How does a nanobody cover a patch of aromatic and aliphatic side chains when charged groups and exposed backbone lie right beside it? That was the problem posed by this site on a bacterial heme-degrading domain-containing protein, since burying the greasy part risks stripping water from polar neighbors that then need new partners. All structures here were computed, and every binding outcome is a prediction from a modeled interface, not a measurement.

Target: MTGIDHAARTAELEAEEARLAFDRFDFAEAWAIGRRLVEAAPAPVAIRIQVADRVLFASALDGTSADNQVWLDLKSAAVRQFGHSTLWLHHRLRARGRTLAESPSIRTPMIDHGGGFPIRIGAQVVGIIGVSGLPHEDDHRLITSAIGAYRAERAG

Starting nanobody: EVQLVESGGGVVQPGGSLRLSCAASGFTSDDDFSYWYRQAAGIERELIAAILDENRTYYVDSVKGRFTISRDNSENTMYLQMNSLRAEDTGLYYCARSPEFDAGDENKEYYYSWGQGTLVTVSS

In silico complex, binder last:
């Protein structure tokens, strides 16, 4: 494994979030994306899609456990705090040589591992798509692939 | 190779306190996540407390305010302080350490280091 350019990855992930923004997001969008996540998952995952505090889609595939719900809560807290994906946060901190512990004002439990993704309308973060159950970069890619497929379907 | 050994379990009356210890030997990292799990008879282990970094802890609602997880990296030991114990706290308590957060249930068994468990019995 070669050294990871964390700053470059952070920039890529930030641009990815902008490209995957929505014109609107409510139940129809959550259903379409949630269903795609269930169908595309290569192994058991837990999924939760919410706008503010309204849960629009939630599923726990056979083979998941209560632990996955804990990890979804931790990822959601991070997206809420930072306004970016949890994978963005992972690389952002490492690019700066820092940890979440070095931000003493952040006391809410959260995690800096992929699988939490902001739902953006324009530049505004309105919700969170969460996945837990795969290696964290694969949790992230499952989300972005599902959004990408959804967007490609609607463009055609 | 990391070995984890729990101690401090025992029989205690409701309302009592216990402090569990988990000593690690072998190579560890200060960046590892630290966990306590609990297993009541006939059900799966459940996560009850975690240290996500040196200032950030997580607790399930049933133990929040009563249990405190902590870690002393200089002694390579983690702790669970359990206060106001209740009968439903009875079970095997396992410590665990992990460099990775989000493995699936099957992968969790391969990536985490686990202790053998220490029994806590809360009864009068």
């Amino acid at each position: 494994m070669t050294g990871i350019d964390h700053a470059a990855r952070t920039a890529e992930l930030e641009a990815e979030e902008a490209r995957l923004a929505f014109d609107r997001f409510d139940f129809a969008e959550a259903w379409a994306i949630g269903r795609r996540l269930v169908e595309a998952a290569p192994a058991p995952v837990a999924i939760r899609i919410q706008v503010a505090d309204r849960v629009l889609f939630a599923s726990a595939l056979d083979g998941t456990s209560a632990d996955n719900q804990v990890w979804l809560d931790l990822k959601s807290a991070a997206v809420r705090q930072f306004g970016h994906s949890t994978l963005w946060l992972h690389h952002r901190l490492r690019a700066r040589g820092r940890t979440l512990a070095e931000s003493p004002s952040i006391r809410t439990p959260m995690i800096d591992h992929g699988g939490g993704f902001p739902i953006r309308i324009g530049a505004q973060v309105v919700g969170i798509i969460g996945v837990s159950g795969l290696p964290h970069e694969d949790d992230h890619r499952l989300i972005t692939s599902a959004i990408g497929a959804y967007r490609a379907e609607r463009a055609g | 190779e990391v070995q984890l050994v729990e101690s401090g379990g025992g029989v205690v009356q409701p309302g009592g306190s216990l402090r569990l210890s988990c000593a690690a030997s072998g190579f560890t990292s200060d960046d590892d996540f630290s966990y306590w799990y609990r297993q009541a008879a006939g059900i799966e282990r459940e996560l009850i407390a975690a240290i996500l970094d040196e200032n950030r802890t997580y607790y399930v609602d049933s133990v929040k305010g009563r249990f405190t997880i902590s870690r002393d990296n200089s002694e390579n030991t983690m702790y669970l302080q359990m206060n106001s114990l209740r009968a439903e706290d009875t079970g095997l308590y396992y410590c665990a350490r992990s460099p990775e957060f989000d493995a699936g249930d099957e992968n969790k068994e391969y990536y985490y280091s686990w202790g053998q468990g220490t029994l806590v019995t809360v009864s009068s």

Numbering is sequential along each chain and follows no antibody scheme. At the start, the binder's Tyr35, Leu47 and Phe101 gathered around target Trp71, while its Tyr37 and Lys108 engaged target Asp67. Each variant was made from the running best and compared with it.

Judged against the starting design, p.Leu52Gln conferred greatly diminished predicted binding. This CDR2 leucine had rested against target Leu74 and Pro109, and with glutamine the binder could not be placed reliably. A polar amide was probably a poor match for that nonpolar surface, and leucine stayed.

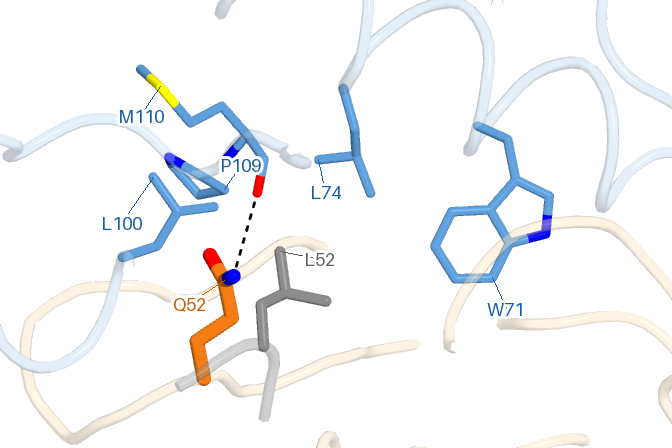
The p.Leu52Gln site, with the old side chain in gray, the new one in orange, and target Trp71, Leu74, Leu100, Pro109 and Met110 in blue. In every panel, a dashed line is a polar contact in that particular model; a bond that most other predictions lack is treated as absent in the text.

When p.Asp102Ser went into CDR3, predicted affinity rose. The aspartate had formed a salt bridge with target Lys75 but also sat near the like charge of target Asp139. Serine made no consistent contact itself. Around it, binder Glu100 gained a hydrogen bond to target His113, binder Phe101 paired backbones with target His136, and binder Ala103 met target Trp71, although binder Asp105 lost its bond to target Ser65. Relieving the repulsion and letting the loop resettle plausibly outweighed the lost salt bridge. This became the running best.

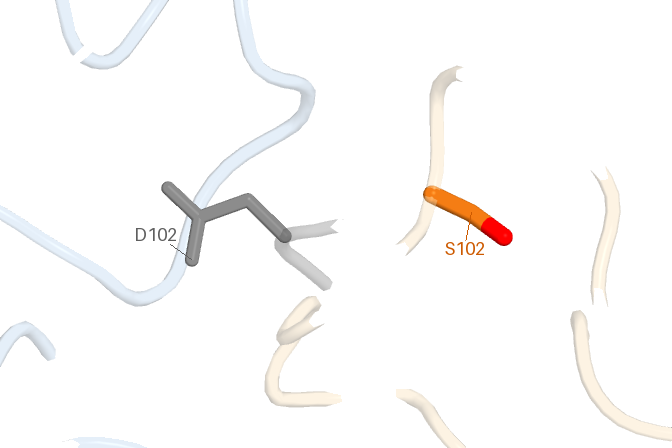
The p.Asp102Ser site, with the old binder laid onto the new pose and no target residue close enough to draw.

The modeled outcome of p.Phe33Tyr was a large loss. In CDR1, the phenylalanine had nestled against target Trp71, Ile111 and His113, whereas the variant had no trustworthy bound arrangement. Tyrosine adds only a hydroxyl, so the ring's tip may have lacked either room or a polar partner.

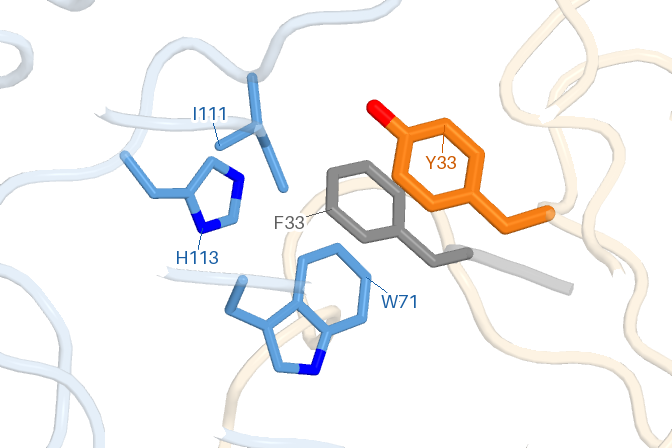
The p.Phe33Tyr site with target Trp71, Ile111 and His113.

With the binder carrying p.Asp53Lys, its expected affinity fell. The CDR2 aspartate had touched target Ala101, while lysine brought a positive charge near target Arg94. Binder Glu54 picked up target Thr99, but binder Leu52 and Lys108 lost their packing with target Leu74 and Asp67, respectively. Charge repulsion may have contributed, and the aspartate was kept.

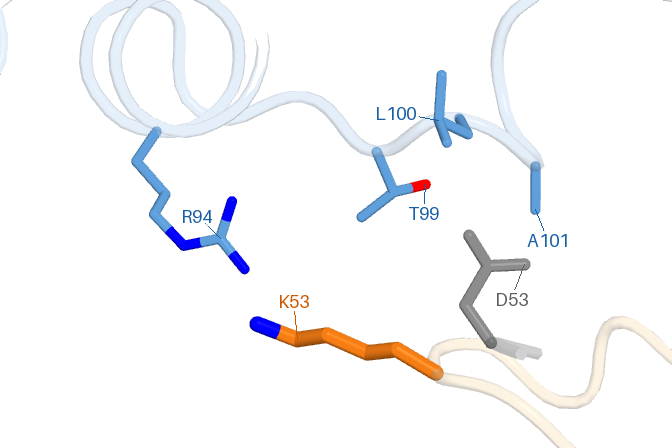
The p.Asp53Lys site with target Arg94, Thr99, Leu100 and Ala101.

The predicted effect of p.Phe33His on binding was strongly negative. No dependable pose emerged to replace the phenyl ring's fit against target Trp71, Ile111 and His113. Histidine is flat and aromatic but smaller and more polar, which suggested that a ring alone was not enough.

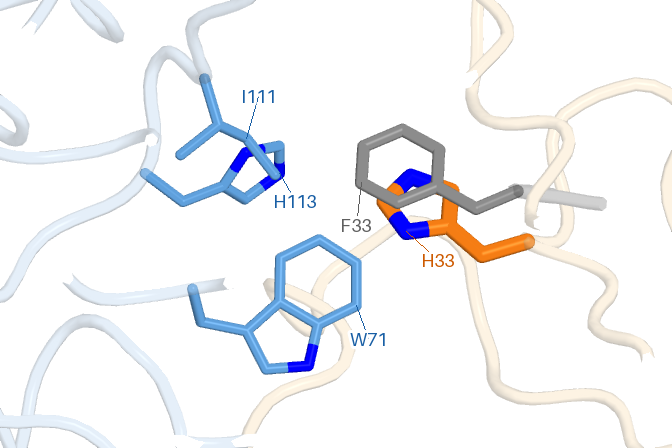
The p.Phe33His site beside target Trp71, Ile111 and His113.

According to the structural model, p.Gly104Tyr decreased binding. This CDR3 glycine had hydrogen-bonded through its backbone to target Asn68. Tyrosine reached target Ala43, Pro44 and Gly133 instead, and the pose shifted. Binder Leu47 and Phe101 gained contact with target Trp71 as binder Leu52 lost it, and binder Glu100 gave up a salt bridge to target Arg94 and a hydrogen bond to target His113. The added packing apparently did not repay those losses, so glycine remained.

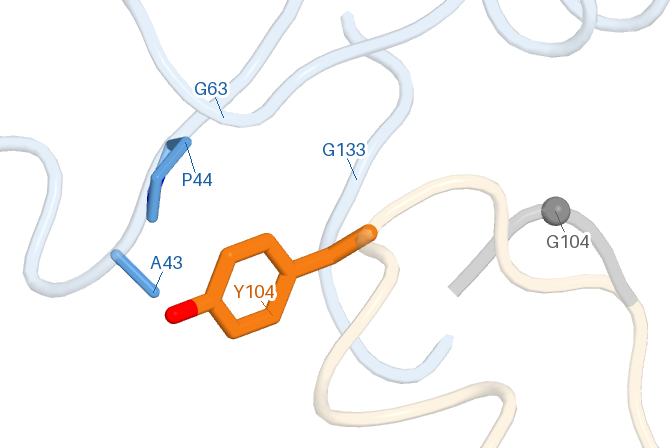
The p.Gly104Tyr overlay with target Ala43, Pro44, Gly63 and Gly133.

Against the running best, p.Asp53Met conferred much weaker predicted binding. Aspartate had lain against target Ala101, and the methionine variant could not be positioned with confidence. Since neutral methionine fared worse than lysine, repulsion could not be the whole story here. Both replacements were longer and removed a carboxylate, and either change might have mattered.

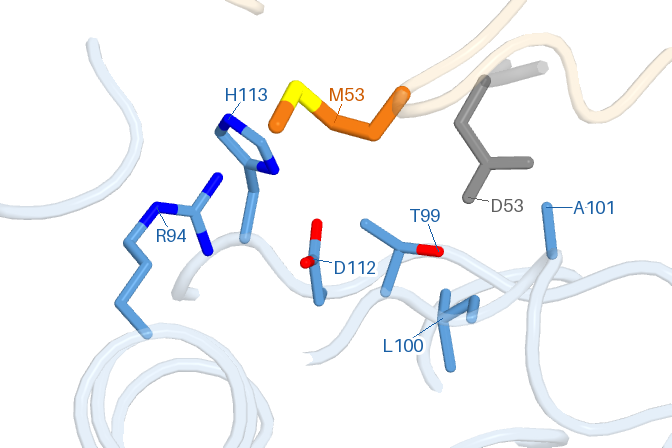
The p.Asp53Met site among target residues including Arg94, Ala101 and Asp112.

When p.Tyr58Arg was put into CDR2, computed affinity fell sharply. Tyrosine had covered target Val70, and the arginine variant found no convincing pose. A flexible cation was presumably a poor substitute for a broad ring on this hydrophobic part of the helix.

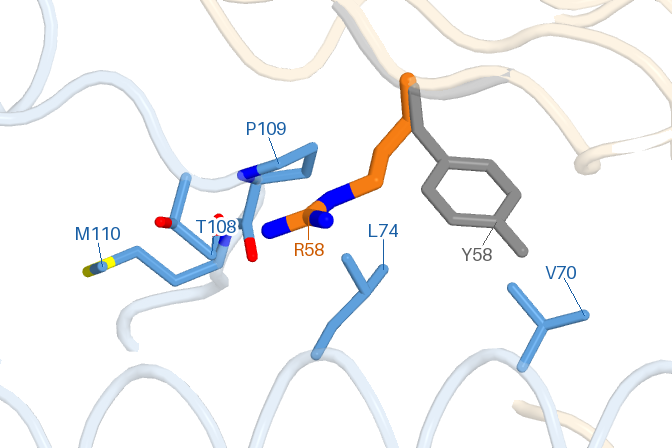
The p.Tyr58Arg overlay with target residues including Val70, Leu74 and Pro109.

For predicted engagement of the target, p.Phe33Thr brought a large loss. Threonine is short and branched, unlikely to span target Trp71, Ile111 and His113 as phenylalanine had, and the binder's placement became uncertain. Together with tyrosine and histidine, it pointed to a need for a well-fitted, wholly nonpolar ring.

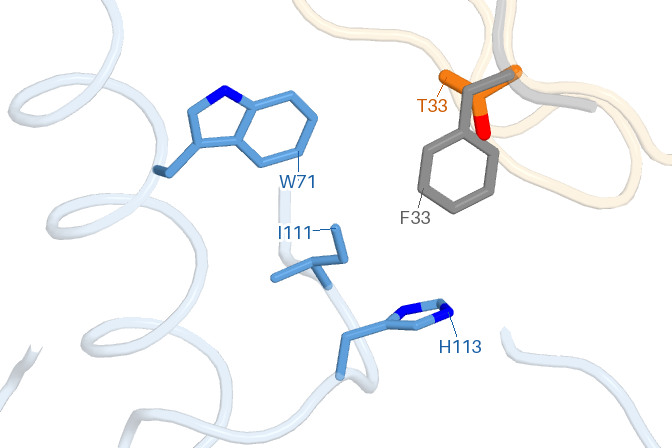
The p.Phe33Thr overlay with target Trp71, Ile111 and His113.

Once the binder carried p.Leu52His, its expected affinity dropped steeply. In the running best, leucine touched target Trp71 and Leu74, while histidine left the complex without a reliable geometry. As with glutamine, the likely cost was putting polar atoms against nonpolar ones. The running best still carried only p.Asp102Ser.

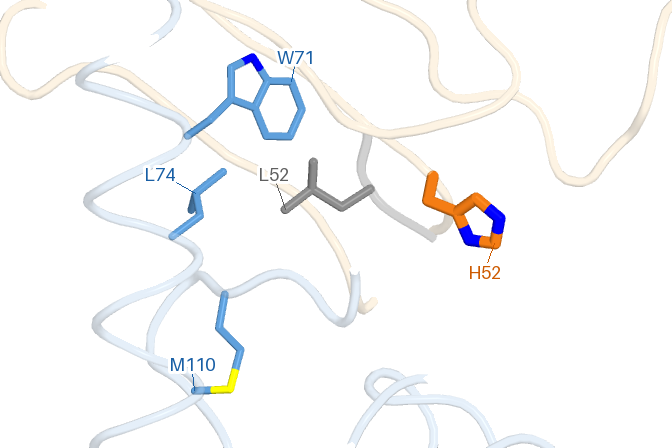
The p.Leu52His overlay with target Trp71, Leu74 and Met110.

The effect of p.Phe101Pro on modeled binding was positive. In the running best, this CDR3 phenylalanine's only steady contact was its backbone bond to target His136. Proline lay against target Trp71 and His113 and made a backbone hydrogen bond to that tryptophan. The pose shifted, bringing binder Leu47 onto target Trp71 and moving binder Leu52 from there to target Ile111. Binder Asn55 replaced Asp53 against target Ala101, and binder Leu47 lost a backbone bond to target Asp67. A compact ring that restricts the backbone may have seated the loop better, and the mutation was carried forward.

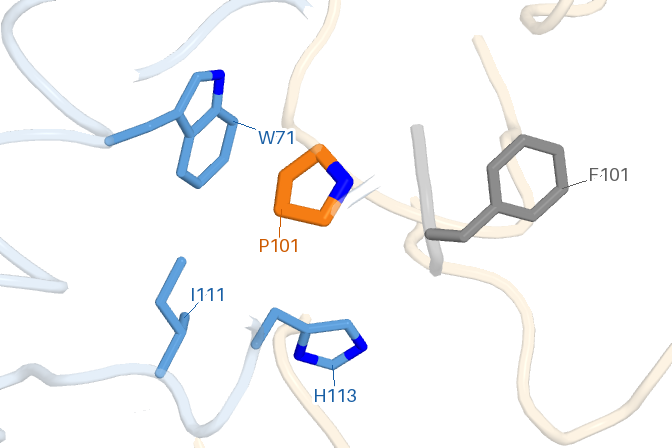
The p.Phe101Pro overlay with target Trp71, Ile111 and His113.

In the structural model, p.Lys108Leu left binding essentially unaffected. This CDR3 lysine had a hydrogen bond to target Ser65 and a salt bridge to target Asp67. Leucine leaned on target Leu134 and Pro135 instead, while binder Tyr58 lost touch with target Pro109. Polar and nonpolar contacts seemed to trade about evenly, and lysine stayed.

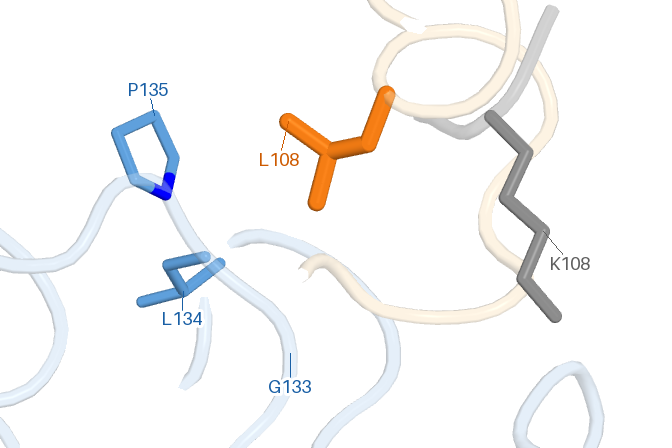
The p.Lys108Leu overlay with target Gly133, Leu134 and Pro135.

Judged against the running best, p.Ala103Tyr conferred greatly improved predicted binding. This CDR3 position kept its backbone hydrogen bond to target Asn68, and the new ring extended over target Leu134 and Pro135. Binder Leu52 and Ser102 gained contact with target Trp71, and binder Asp53 returned to target Ala101, while binder Leu52 left target Ile111 and binder Glu100 left target Pro135. Covering a hydrophobic stretch of loop without sacrificing the backbone bond probably explained the gain. This became the running best.

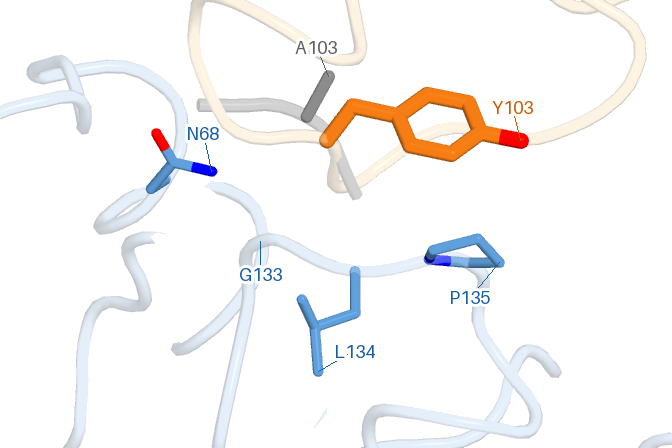
The p.Ala103Tyr site with target Asn68, Gly133, Leu134 and Pro135.

When p.Arg56Ile went into CDR2, predicted affinity roughly held. Arginine had lain along target Leu100 and Ile106 and bonded to the backbone of target Met110, whereas isoleucine touched target Leu100 and Ala101. Binder Leu52 regained target Ile111 and binder Asp53 bonded to the backbone of target Leu100, but binder Tyr58 lost target Pro109. These changes appeared to cancel, and arginine was retained.

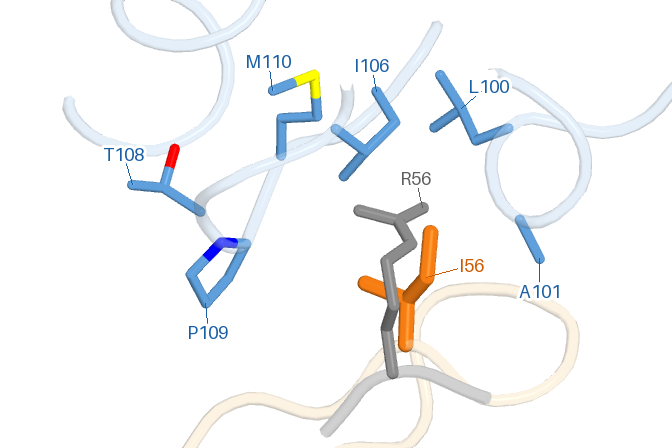
The p.Arg56Ile site with target residues including Leu100, Ala101, Ile106 and Met110.

With p.Ser102Thr in the binder, expected affinity fell. Serine by now touched target Trp71, hydrogen-bonded to target Lys75 and Ser132, and paired backbones with target Gly133. Threonine kept the Trp71 and Gly133 contacts and added bonds to target Asn68, Leu134 and Asp139, but merely packed against Lys75 and reached Ser132 through its backbone. The contacts did not clearly explain the decline, and serine stayed.

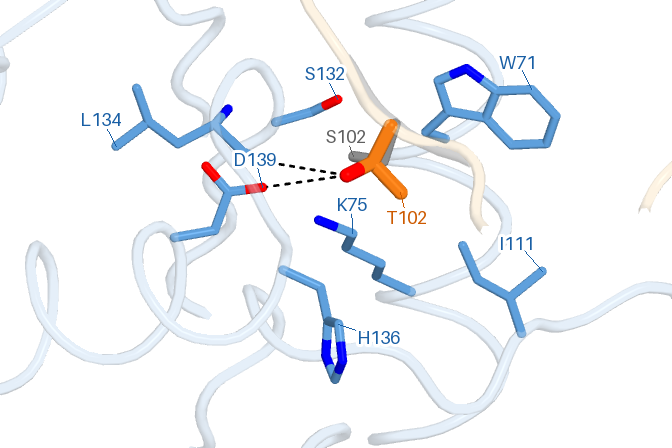
The p.Ser102Thr site with target residues including Trp71, Lys75, Ser132 and Asp139.

The computed effect of p.Tyr112Pro on binding was strongly negative. This CDR3 tyrosine had only grazed target Trp71, and proline made no lasting contact. Despite some gains elsewhere, binder Ser102 lost its packing with target Trp71 and its hydrogen bonds to target Lys75 and Gly133. The damage was probably indirect, with the missing ring or proline's constrained backbone altering the loop.

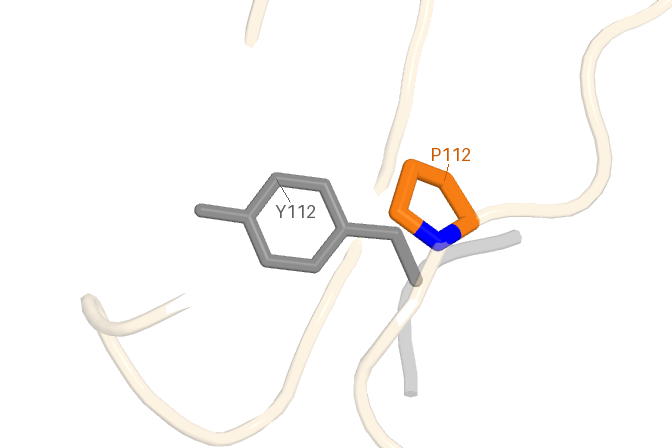
The p.Tyr112Pro overlay, with no target residue near enough to draw.

The best design overall carried p.Phe101Pro/p.Asp102Ser/p.Ala103Tyr. It was predicted to bind far better than the start, with a confidently modeled interface.

Final nanobody: EVQLVESGGGVVQPGGSLRLSCAASGFTSDDDFSYWYRQAAGIERELIAAILDENRTYYVDSVKGRFTISRDNSENTMYLQMNSLRAEDTGLYYCARSPEPSYGDENKEYYYSWGQGTLVTVSS

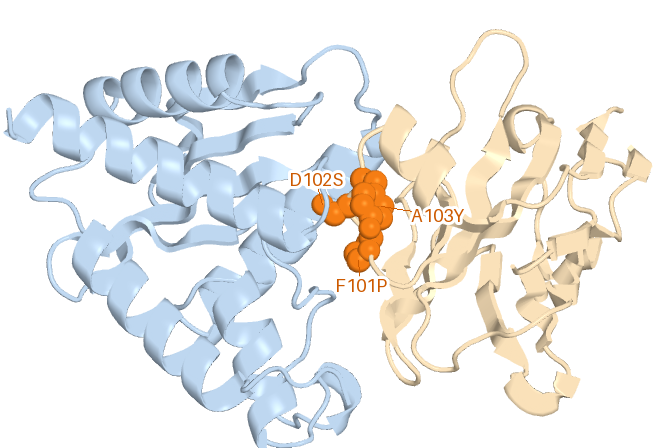
The whole final complex, with the target in pale blue, the binder in pale orange, and the side chains of p.Phe101Pro/p.Asp102Ser/p.Ala103Tyr as orange spheres.

For this target, the predictions favored a nonpolar core: binder Phe33 against target Ile111 and His113, binder Leu52 against target Trp71, Leu74 and Pro109, and binder Tyr58 across target Val70, Leu74 and Pro109. The binder's framework residues Tyr35, Tyr37 and Leu47 also engaged target Trp71 or Asp67, though they were never varied. In CDR3, the preference was for compact proline at 101, a small neutral hydrogen-bonding serine at 102 between the target's charges, an aromatic ring at 103 over target Leu134 and Pro135, and glycine at 104. Binder positions 56 and 108 each tolerated an aliphatic replacement.

The predictions argued against polar or charged replacements in the core, long side chains in place of binder Asp53, an acid near target Asp139, threonine at 102, a bulky ring at 104 and proline at 112. Extra contacts alone did not guarantee better predicted binding, so each is worth weighing against what the rest of the interface gives up.